Biochemist: The target is the holo-[acyl-carrier-protein] synthase of a bacterium from the Terrabacteria group, an enzyme that attaches the phosphopantetheine arm to acyl carrier protein. Its sequence, possibly one domain of the whole, is: MQQVGIDIEEISRFENKTIENDSHFLNKIYTENELDYCFSNAQPARHLAARFCAKEAVVKALSNILNKNLSYSQIEILRRENGSPYVNLIGCEENIAIALSLSHDKDKAIAFVIANKL
The binder is a nanobody, numbered straight along its chain, and the first parent sequence is: QVQLQESGGGLVQAGGSLRLSCAASGRTSDILAMGWFRQAPGKEREFVTAILWEIGRTNYADSVKGRFTISRDNAKNTAYLQMNSLKPEDTAVYYCAGYENFLSEDEEDYDYWGQGTQVTVSS

Predicted starting complex, target first:
């Protein structure tokens, strides 16, 4: 049975975060690959917010599939060659198919997830 | 080690308000999420609300949404729970809790706990 998750985030919550000042916090949420991508952009906040939003959507979708929550850093949001987002579950032995869609406007990011245990 | 100290509990009439405080001391940089849980007599402890400390993202239990507000003062390492429109069913011991890894509604995830403060709402 398909499970769904959705989340919306204020981009402003992530403004003014830097690797230099916020590494302890950022490393609890994001993987090194995610941080490398987000901070390669001139305005990282949008990218940080989108990935957090995706992680929350995944947590909601997996709540009926997994007995134990994954940490945010175990839910890695990556990009395909065509730029579309996808989810890599780190340290999860369950075989789960996840579809992810992201969108944003000026102020907010939104994520939608469909998860299916295989 | 992190220590959490609640304050602000007491007796209040139905429809009234209280503000609880949770002061954190020790290695407070280890805390990612701060939460409030409550336990009424004869019931299991239940989630009330939580906040992701650094970014202010919040979750609320449905039973308190619109009436309770969690906030933080990072300079004082203190989380607050503003409780408005209190009802007799809000009577409980309220516990502050801290967790290192993510925003959670599950009490089993929380590593650090205060001793609790009694809130009694009279009809």
């Amino acid at each position: 049975m398909q499970q769904v998750g959705i989340d919306i985030e204020e981009i402003s919550r992530f403004e003014n975060k830097t690797i230099e000042n916020d590494s302890h916090f950022l490393n609890k949420i994001y993987t090194e690959n995610e941080l490398d991508y987000c901070f390669s952009n001139a305005q990282p906040a949008r990218h940080l917010a989108a990935r957090f939003c995706a992680k929350e959507a995944v947590v909601k979708a997996l709540s009926n599939i997994l007995n134990k929550n994954l940490s945010y850093s175990q839910i890695e949001i990556l990009r395909r060659e065509n730029g579309s987002p996808y989810v890599n579950l780190i340290g999860c032995e369950e075989n789960i198919a996840i579809a992810l869609s992201l969108s944003h406007d000026k102020d907010k990011a939104i994520a939608f997830v469909i998860a299916n245990k295989l | 080690q992190v220590q959490l100290q609640e304050s602000g509990g007491g007796l209040v009439q139905a429809g009234g308000s209280l503000r609880l405080s949770c002061a954190a001391s020790g290695r407070t940089s280890d805390i990612l999420a701060m939460g409030w849980f409550r336990q009424a007599p004869g019931k299991e402890r239940e989630f009330v609300t939580a906040i992701l400390w650094e970014i202010g993202r919040t979750n609320y239990a449905d039973s308190v949404k619109g009436r309770f507000t969690i906030s933080r003062d990072n300079a004082k390492n203190t989380a607050y729970l503003q409780m408005n429109s209190l009802k007799p069913e809000d009577t409980a011991v309220y516990y502050c809790a801290g967790y290192e890894n993510f925003l959670s509604e599950d009490e089993e995830d929380y590593d650090y706990w205060g001793q609790g403060t009694q809130v009694t709402v009279s009809s």
What does the site look like?

Structural biologist: It mixes greasy and charged surface. The target's F14, F25, I29, F52 and Y72 offer hydrophobic contact, with R13, K17, H24 and K28 as basic neighbors. D7, E9 and E56 form an acidic patch, and N69, L70 and S71 lie in a loop. The binder's CDR1 sits near H24 and K28, CDR2 reaches the phenylalanines and the acids, and CDR3 covers the loop. All of this, structures and gains or losses in binding alike, is calculated, not measured. Each trial alters the parent sequence, the best design so far.

Biochemist: The first trial is I to F at position 55, in CDR2. What does I55 do?

Structural biologist: I55 sits against the target's R13, F14, F25 and F52, and its backbone hydrogen-bonds to R13. With F55, predicted binding is weaker, so the parent sequence stays. The model gives no trustworthy placement for the new ring, so contacts can't explain the loss; the extra bulk may be hard to fit.

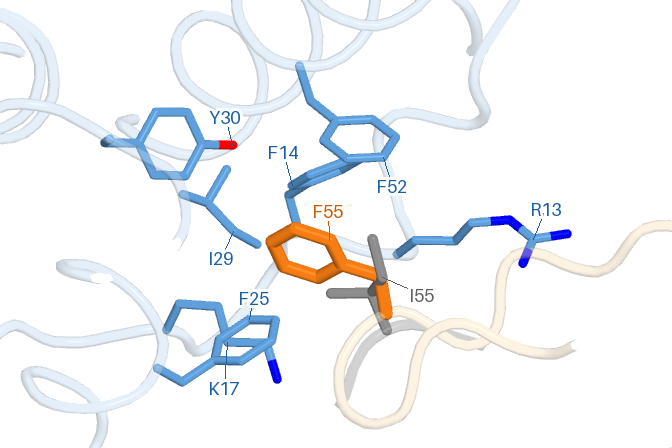
I to F at position 55, near the target's R13, F14, F25 and F52, with the old side chain gray, the new one orange and the target's residues blue. Only one of the repeated predictions is pictured each time, with dashes for its possible hydrogen bonds; the discussion ignores those that don't recur across predictions.

Biochemist: Next, two CDR1 mutations together: S to N at position 29 and L to I at position 32.

Structural biologist: S29 touches the target's H24 and makes a backbone hydrogen bond to it, while L32 lies against F25, K28 and I29. Predicted affinity is essentially unchanged, and the parent sequence is kept. N29 still touches H24 but lacks the backbone bond; I32 meets K28 and Y72 instead. Perhaps the swapped contacts roughly balance.

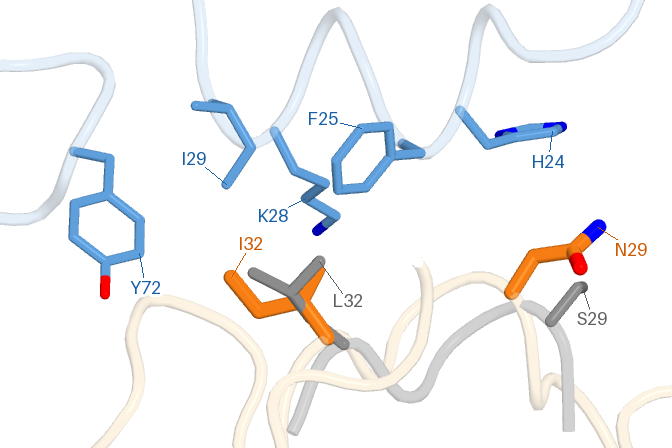
S to N at position 29 and L to I at position 32, with the target's H24, F25, K28, I29 and Y72.

Biochemist: Another CDR1 pair: D to W at position 30 and L to Y at position 32. D30 only grazes the target's H24 and K28, and L32 is as before.

Structural biologist: This double mutant is predicted to bind more weakly, and the parent sequence stands. Neither aromatic residue is placed reliably, so the model can't say which one hurts, or how. Two large side chains may simply crowd this edge.

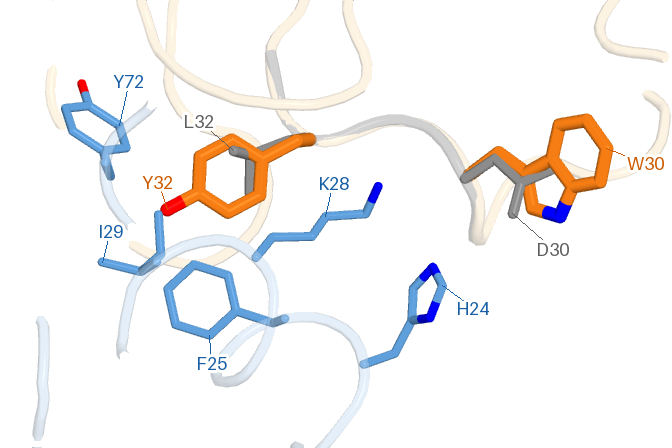
D to W at position 30 and L to Y at position 32, laid onto the earlier design's pose near the target's H24, F25, K28, I29 and Y72.

Biochemist: In CDR3, S to T at position 104. Does S104 touch anything?

Structural biologist: Nothing consistently. Predicted binding is about the same, and the parent sequence remains. T104 has no lasting contact either, which fits a small, conservative change away from the main contacts.

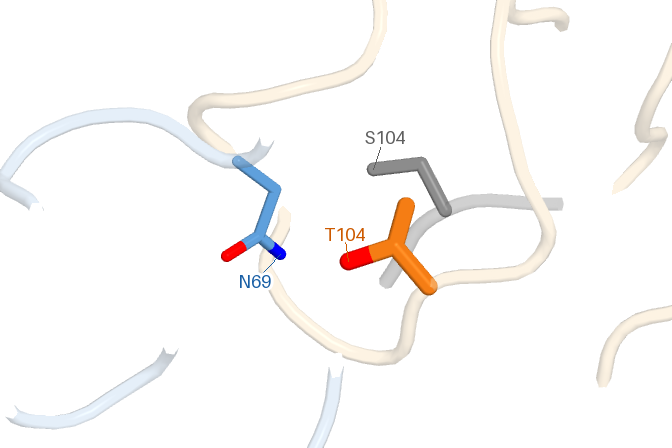
S to T at position 104, with the target's N69.

Biochemist: Now F to M at position 102, also in CDR3. F102 rests on the target's N69, S71 and Y72.

Structural biologist: Predicted affinity rises sharply, and M102 enters the parent sequence. It keeps N69 and Y72, gives up S71 and gains V59. A slim, flexible, greasy chain probably suits this spot better than a rigid ring.

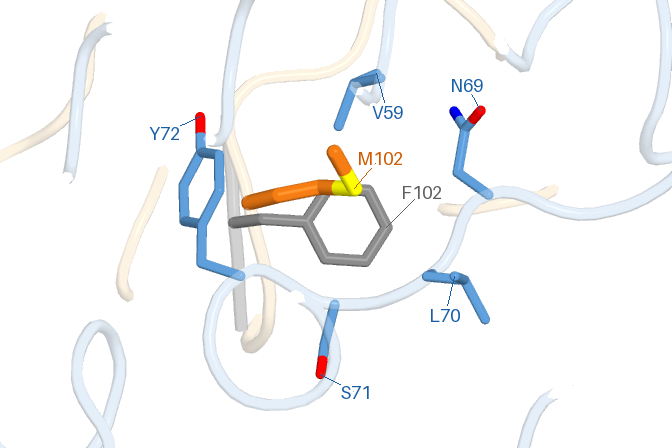
F to M at position 102, with the target's V59, N69, L70, S71 and Y72.

Biochemist: With M102 in place, L to I at position 52, in CDR2. L52 lies against the target's F52 and Y72.

Structural biologist: Predicted binding is stronger again, so I52 is carried forward. It touches the same two residues. Elsewhere, the binder's R57 gains contact with the target's E56, while the binder's E100 loses a backbone hydrogen bond to K28. These contacts don't clearly explain the gain; the branched shape may fit slightly better.

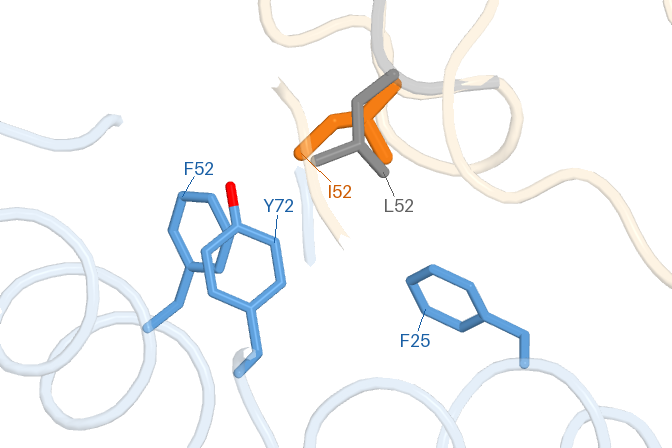
L to I at position 52, with the target's F25, F52 and Y72.

Biochemist: Then a pair: I to L at position 55 and N to K at position 101. I55 has the contacts you described, and N101 touches the target's S71.

Structural biologist: The pair is predicted to bind more tightly, and both mutations join the parent sequence. L55 keeps F14, F25 and F52 but loses R13, including the backbone bond. K101 still touches S71. Leucine keeps the greasy character at 55, but the two effects can't be separated, and the contact list alone doesn't account for the gain.

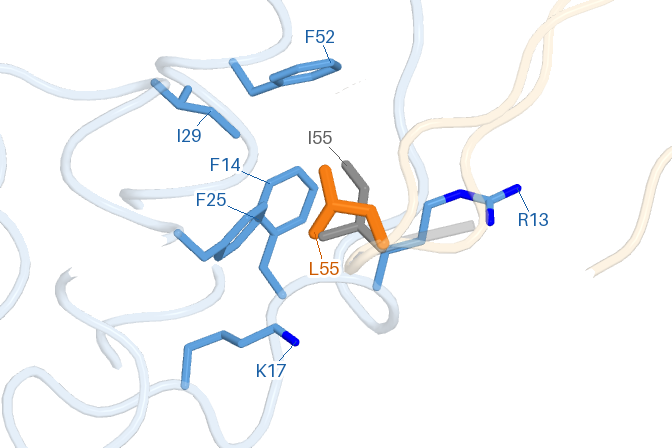
I to L at position 55, with the target's R13, F14, K17, F25, I29 and F52.

Biochemist: Position 55 again: L to D, placing an acid where L55 meets three phenylalanines.

Structural biologist: Predicted affinity falls steeply, and L55 stays in the parent sequence. D55 has no dependable placement. The likely problem is a charge facing the target's F14, F25 and F52, which offer it little in return.

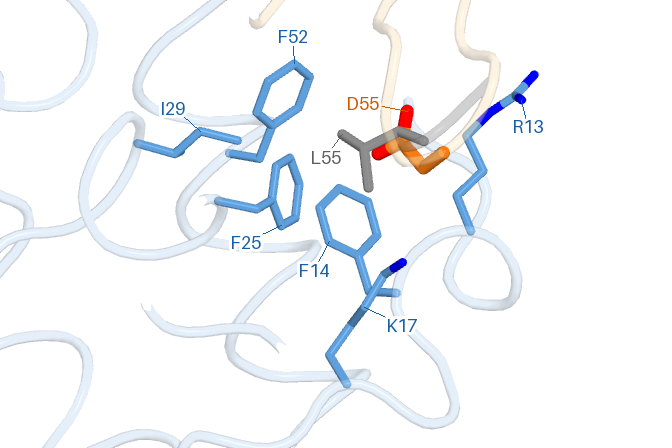
L to D at position 55, laid onto the earlier design's pose near the target's R13, F14, F25 and F52.

Biochemist: Next door, G to F at position 56 together with R to E at position 57. What do the old residues do?

Structural biologist: G56 makes a backbone hydrogen bond to the target's R13. R57 forms salt bridges with D7, E9 and E56 and also lies against R13 and F52. The double mutant is predicted to bind far more weakly, and the parent sequence holds. F56 hardly meets R13, and its backbone bond is gone. E57 gains a salt bridge with R13 but now faces three acids of its own charge. That repulsion probably contributes, though the pair doesn't reveal each share.

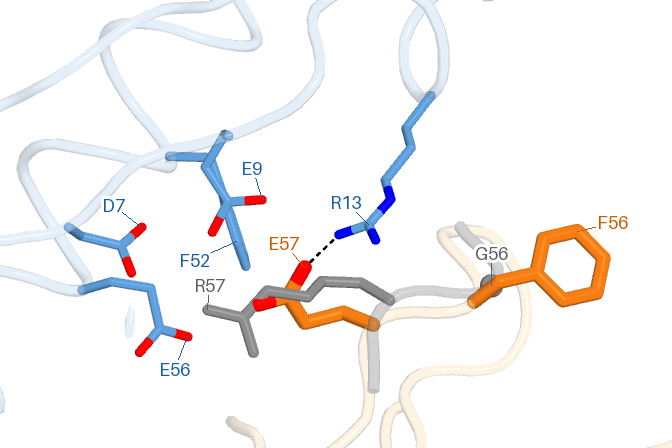
G to F at position 56 and R to E at position 57, with the target's D7, E9, R13, F52 and E56.

Biochemist: Back to position 55 for L to S, small and polar but uncharged.

Structural biologist: Predicted binding is much weaker, and the parent sequence is unchanged. S55 isn't placed reliably. Serine is probably too small and too polar to replace leucine's contact with the phenylalanines.

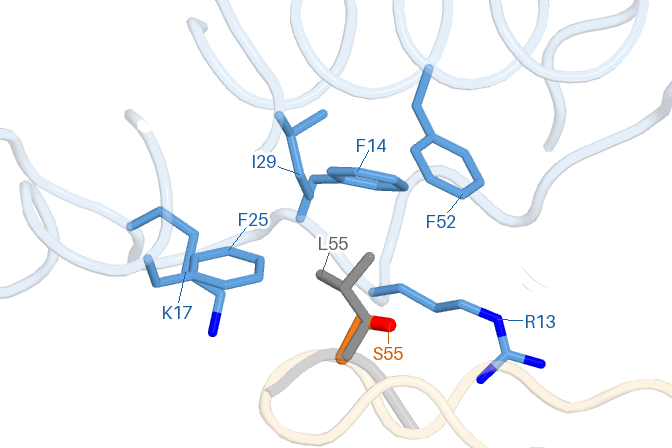
L to S at position 55, laid onto the earlier design's pose near the target's R13, F14, F25 and F52.

Biochemist: In CDR3, L to F at position 103. L103 makes a backbone hydrogen bond to the target's Y72.

Structural biologist: Predicted affinity drops a long way, so L103 remains. The backbone bond survives, but the binder's R57 loses its contact with the target's F52. That seems a small change for so large a loss; the bulkier ring may disturb the fit nearby.

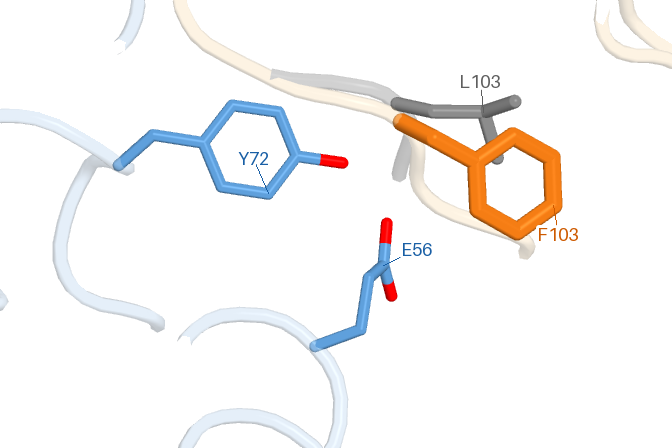
L to F at position 103, with the target's E56 and Y72.

Biochemist: And L to F at position 55, now that the parent sequence carries leucine there?

Structural biologist: It is predicted to bind far more weakly, and L55 stays. F55 reaches R13, F14, F25 and I29 but loses F52. G56 also loses its backbone bond to R13, and the binder's D109 exchanges a hydrogen bond to N69 for a salt bridge with K68. Greasy contact remains, so size is the likelier fault.

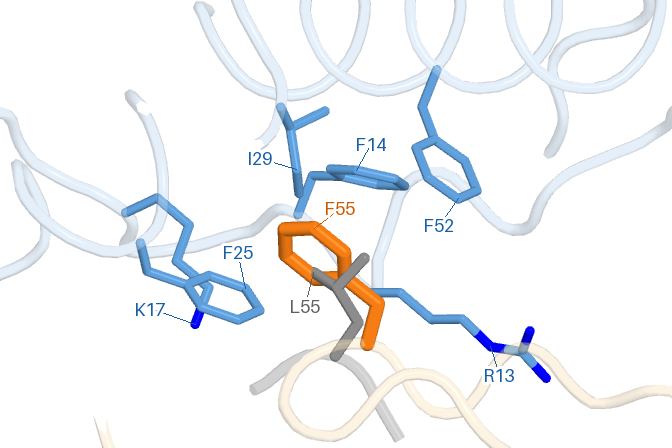
L to F at position 55, with the target's R13, F14, F25, I29 and F52.

Biochemist: D to L at position 30, alone this time. D30 still has only light contact with the target's H24 and K28.

Structural biologist: Predicted binding is weaker, and D30 is retained. L30 just brushes K28. Losing a negative charge near a lysine may cost something, though the contacts are too slight to be sure.

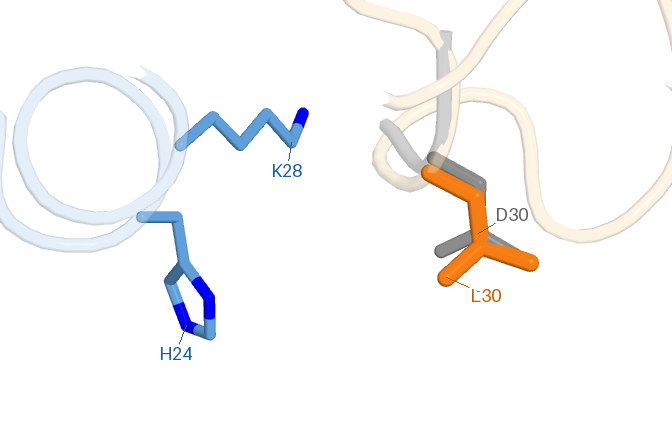
D to L at position 30, with the target's H24 and K28.

Biochemist: L to S at position 103, where the backbone holds Y72?

Structural biologist: Predicted affinity falls heavily, and the parent sequence stays. S103 has no lasting contact: the backbone bond to Y72 disappears, as does G56's bond to R13. A small polar side chain probably doesn't hold this stretch in place as leucine does.

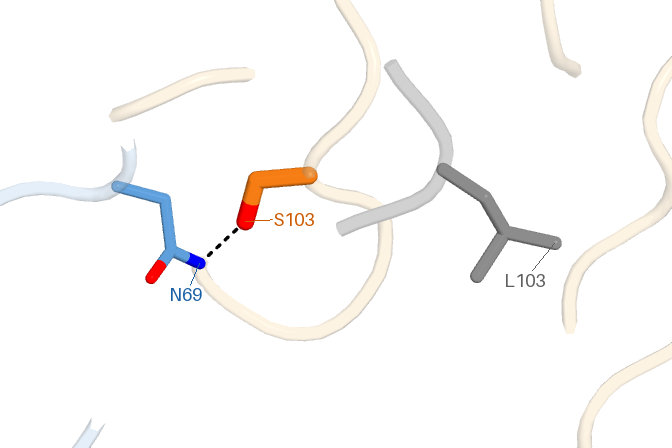
L to S at position 103, with the old binder laid onto the new pose near the target's N69.

Biochemist: R to N at position 57 removes the charge without reversing it. R57 has its three salt bridges, plus R13 and F52.

Structural biologist: The mutant is predicted to bind far more weakly, and R57 is kept. N57 has just a hydrogen bond to E9. Asparagine is shorter and neutral, so it can't form salt bridges with the acidic patch.

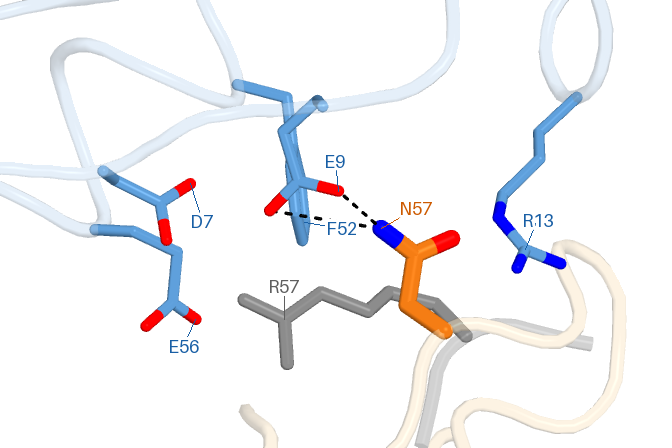
R to N at position 57, with the target's D7, E9, R13, F52 and E56.

Biochemist: Now S to T at position 29 with D to I at position 109. S29 makes backbone hydrogen bonds to H24 and K28, and D109 hydrogen-bonds to N69.

Structural biologist: Predicted binding is much weaker, and neither mutation is adopted. Neither new residue is placed reliably. Isoleucine's side chain can't hydrogen-bond to N69, a plausible part of the loss, but the threonine's share is unknown.

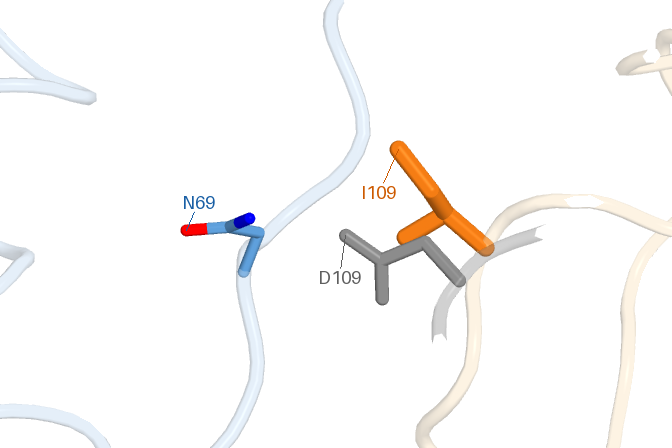
D to I at position 109, laid onto the earlier design's pose near the target's N69.

Biochemist: M to G at position 102 strips away the side chain that meets V59, N69 and Y72.

Structural biologist: Predicted affinity falls dramatically, so M102 stays. G102 hardly touches Y72, and I52 loses that tyrosine too, although D109 now lies against N69. The missing greasy side chain is the likely cause.

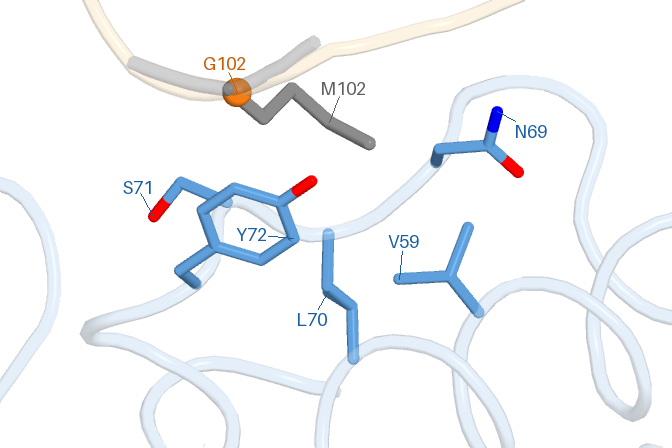
M to G at position 102, with the target's V59, N69, L70, S71 and Y72.

Biochemist: Finally for CDR1, I to L at position 31. I31 has only faint contact with K28.

Structural biologist: Predicted binding is level with the parent sequence, which is kept. L31 gains a backbone hydrogen bond to K28, yet that brings no predicted benefit. The two side chains are alike in size and greasiness, which fits a neutral result.

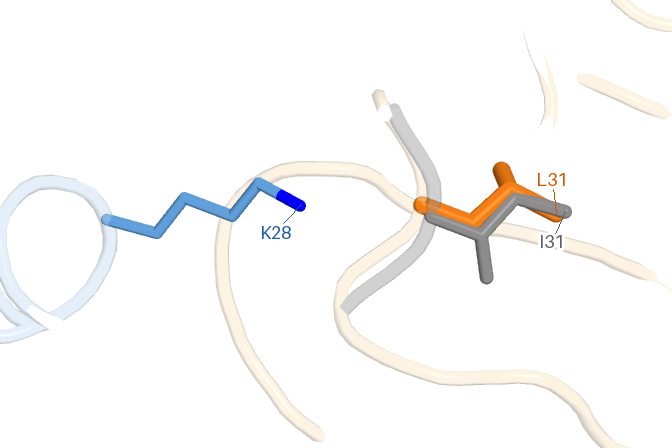
I to L at position 31, with the target's K28.

Biochemist: Which design is best overall?

Structural biologist: The parent sequence with M102, I52, L55 and K101, predicted to bind far more tightly than the starting design: QVQLQESGGGLVQAGGSLRLSCAASGRTSDILAMGWFRQAPGKEREFVTAIIWELGRTNYADSVKGRFTISRDNAKNTAYLQMNSLKPEDTAVYYCAGYEKMLSEDEEDYDYWGQGTQVTVSS

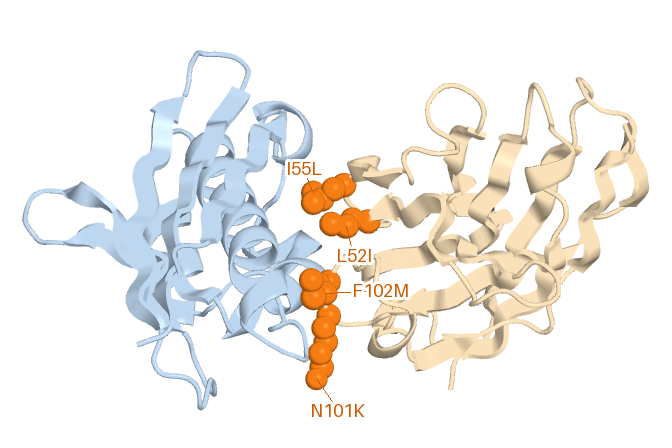
The whole final complex, with the target pale blue, the binder pale orange and the side chains that differ from the start as orange spheres.

Biochemist: So what does this target want from a binder?

Structural biologist: The predictions favor a mid-sized greasy residue at 55, facing F14, F25 and F52. Leucine is in the best design, though its gain came with K101; phenylalanine, aspartate and serine all do worse. At 52, isoleucine is favored over leucine against F52 and Y72. At 102, methionine is favored over both phenylalanine and glycine.

Position 57 calls for arginine, whose positive charge answers D7, E9 and E56; avoid neutral asparagine, and probably glutamate, which was tested only beside F56. Keep leucine at 103, since both a larger ring and a small polar residue are predicted to cost much.

Biochemist: And the edges?

Structural biologist: Aspartate is favored at 30, though its contacts are slight. Keeping S29 and D109 together is prudent, because their joint replacement does badly. Positions 31 and 104 tolerate the conservative swaps tried, so they offer little leverage.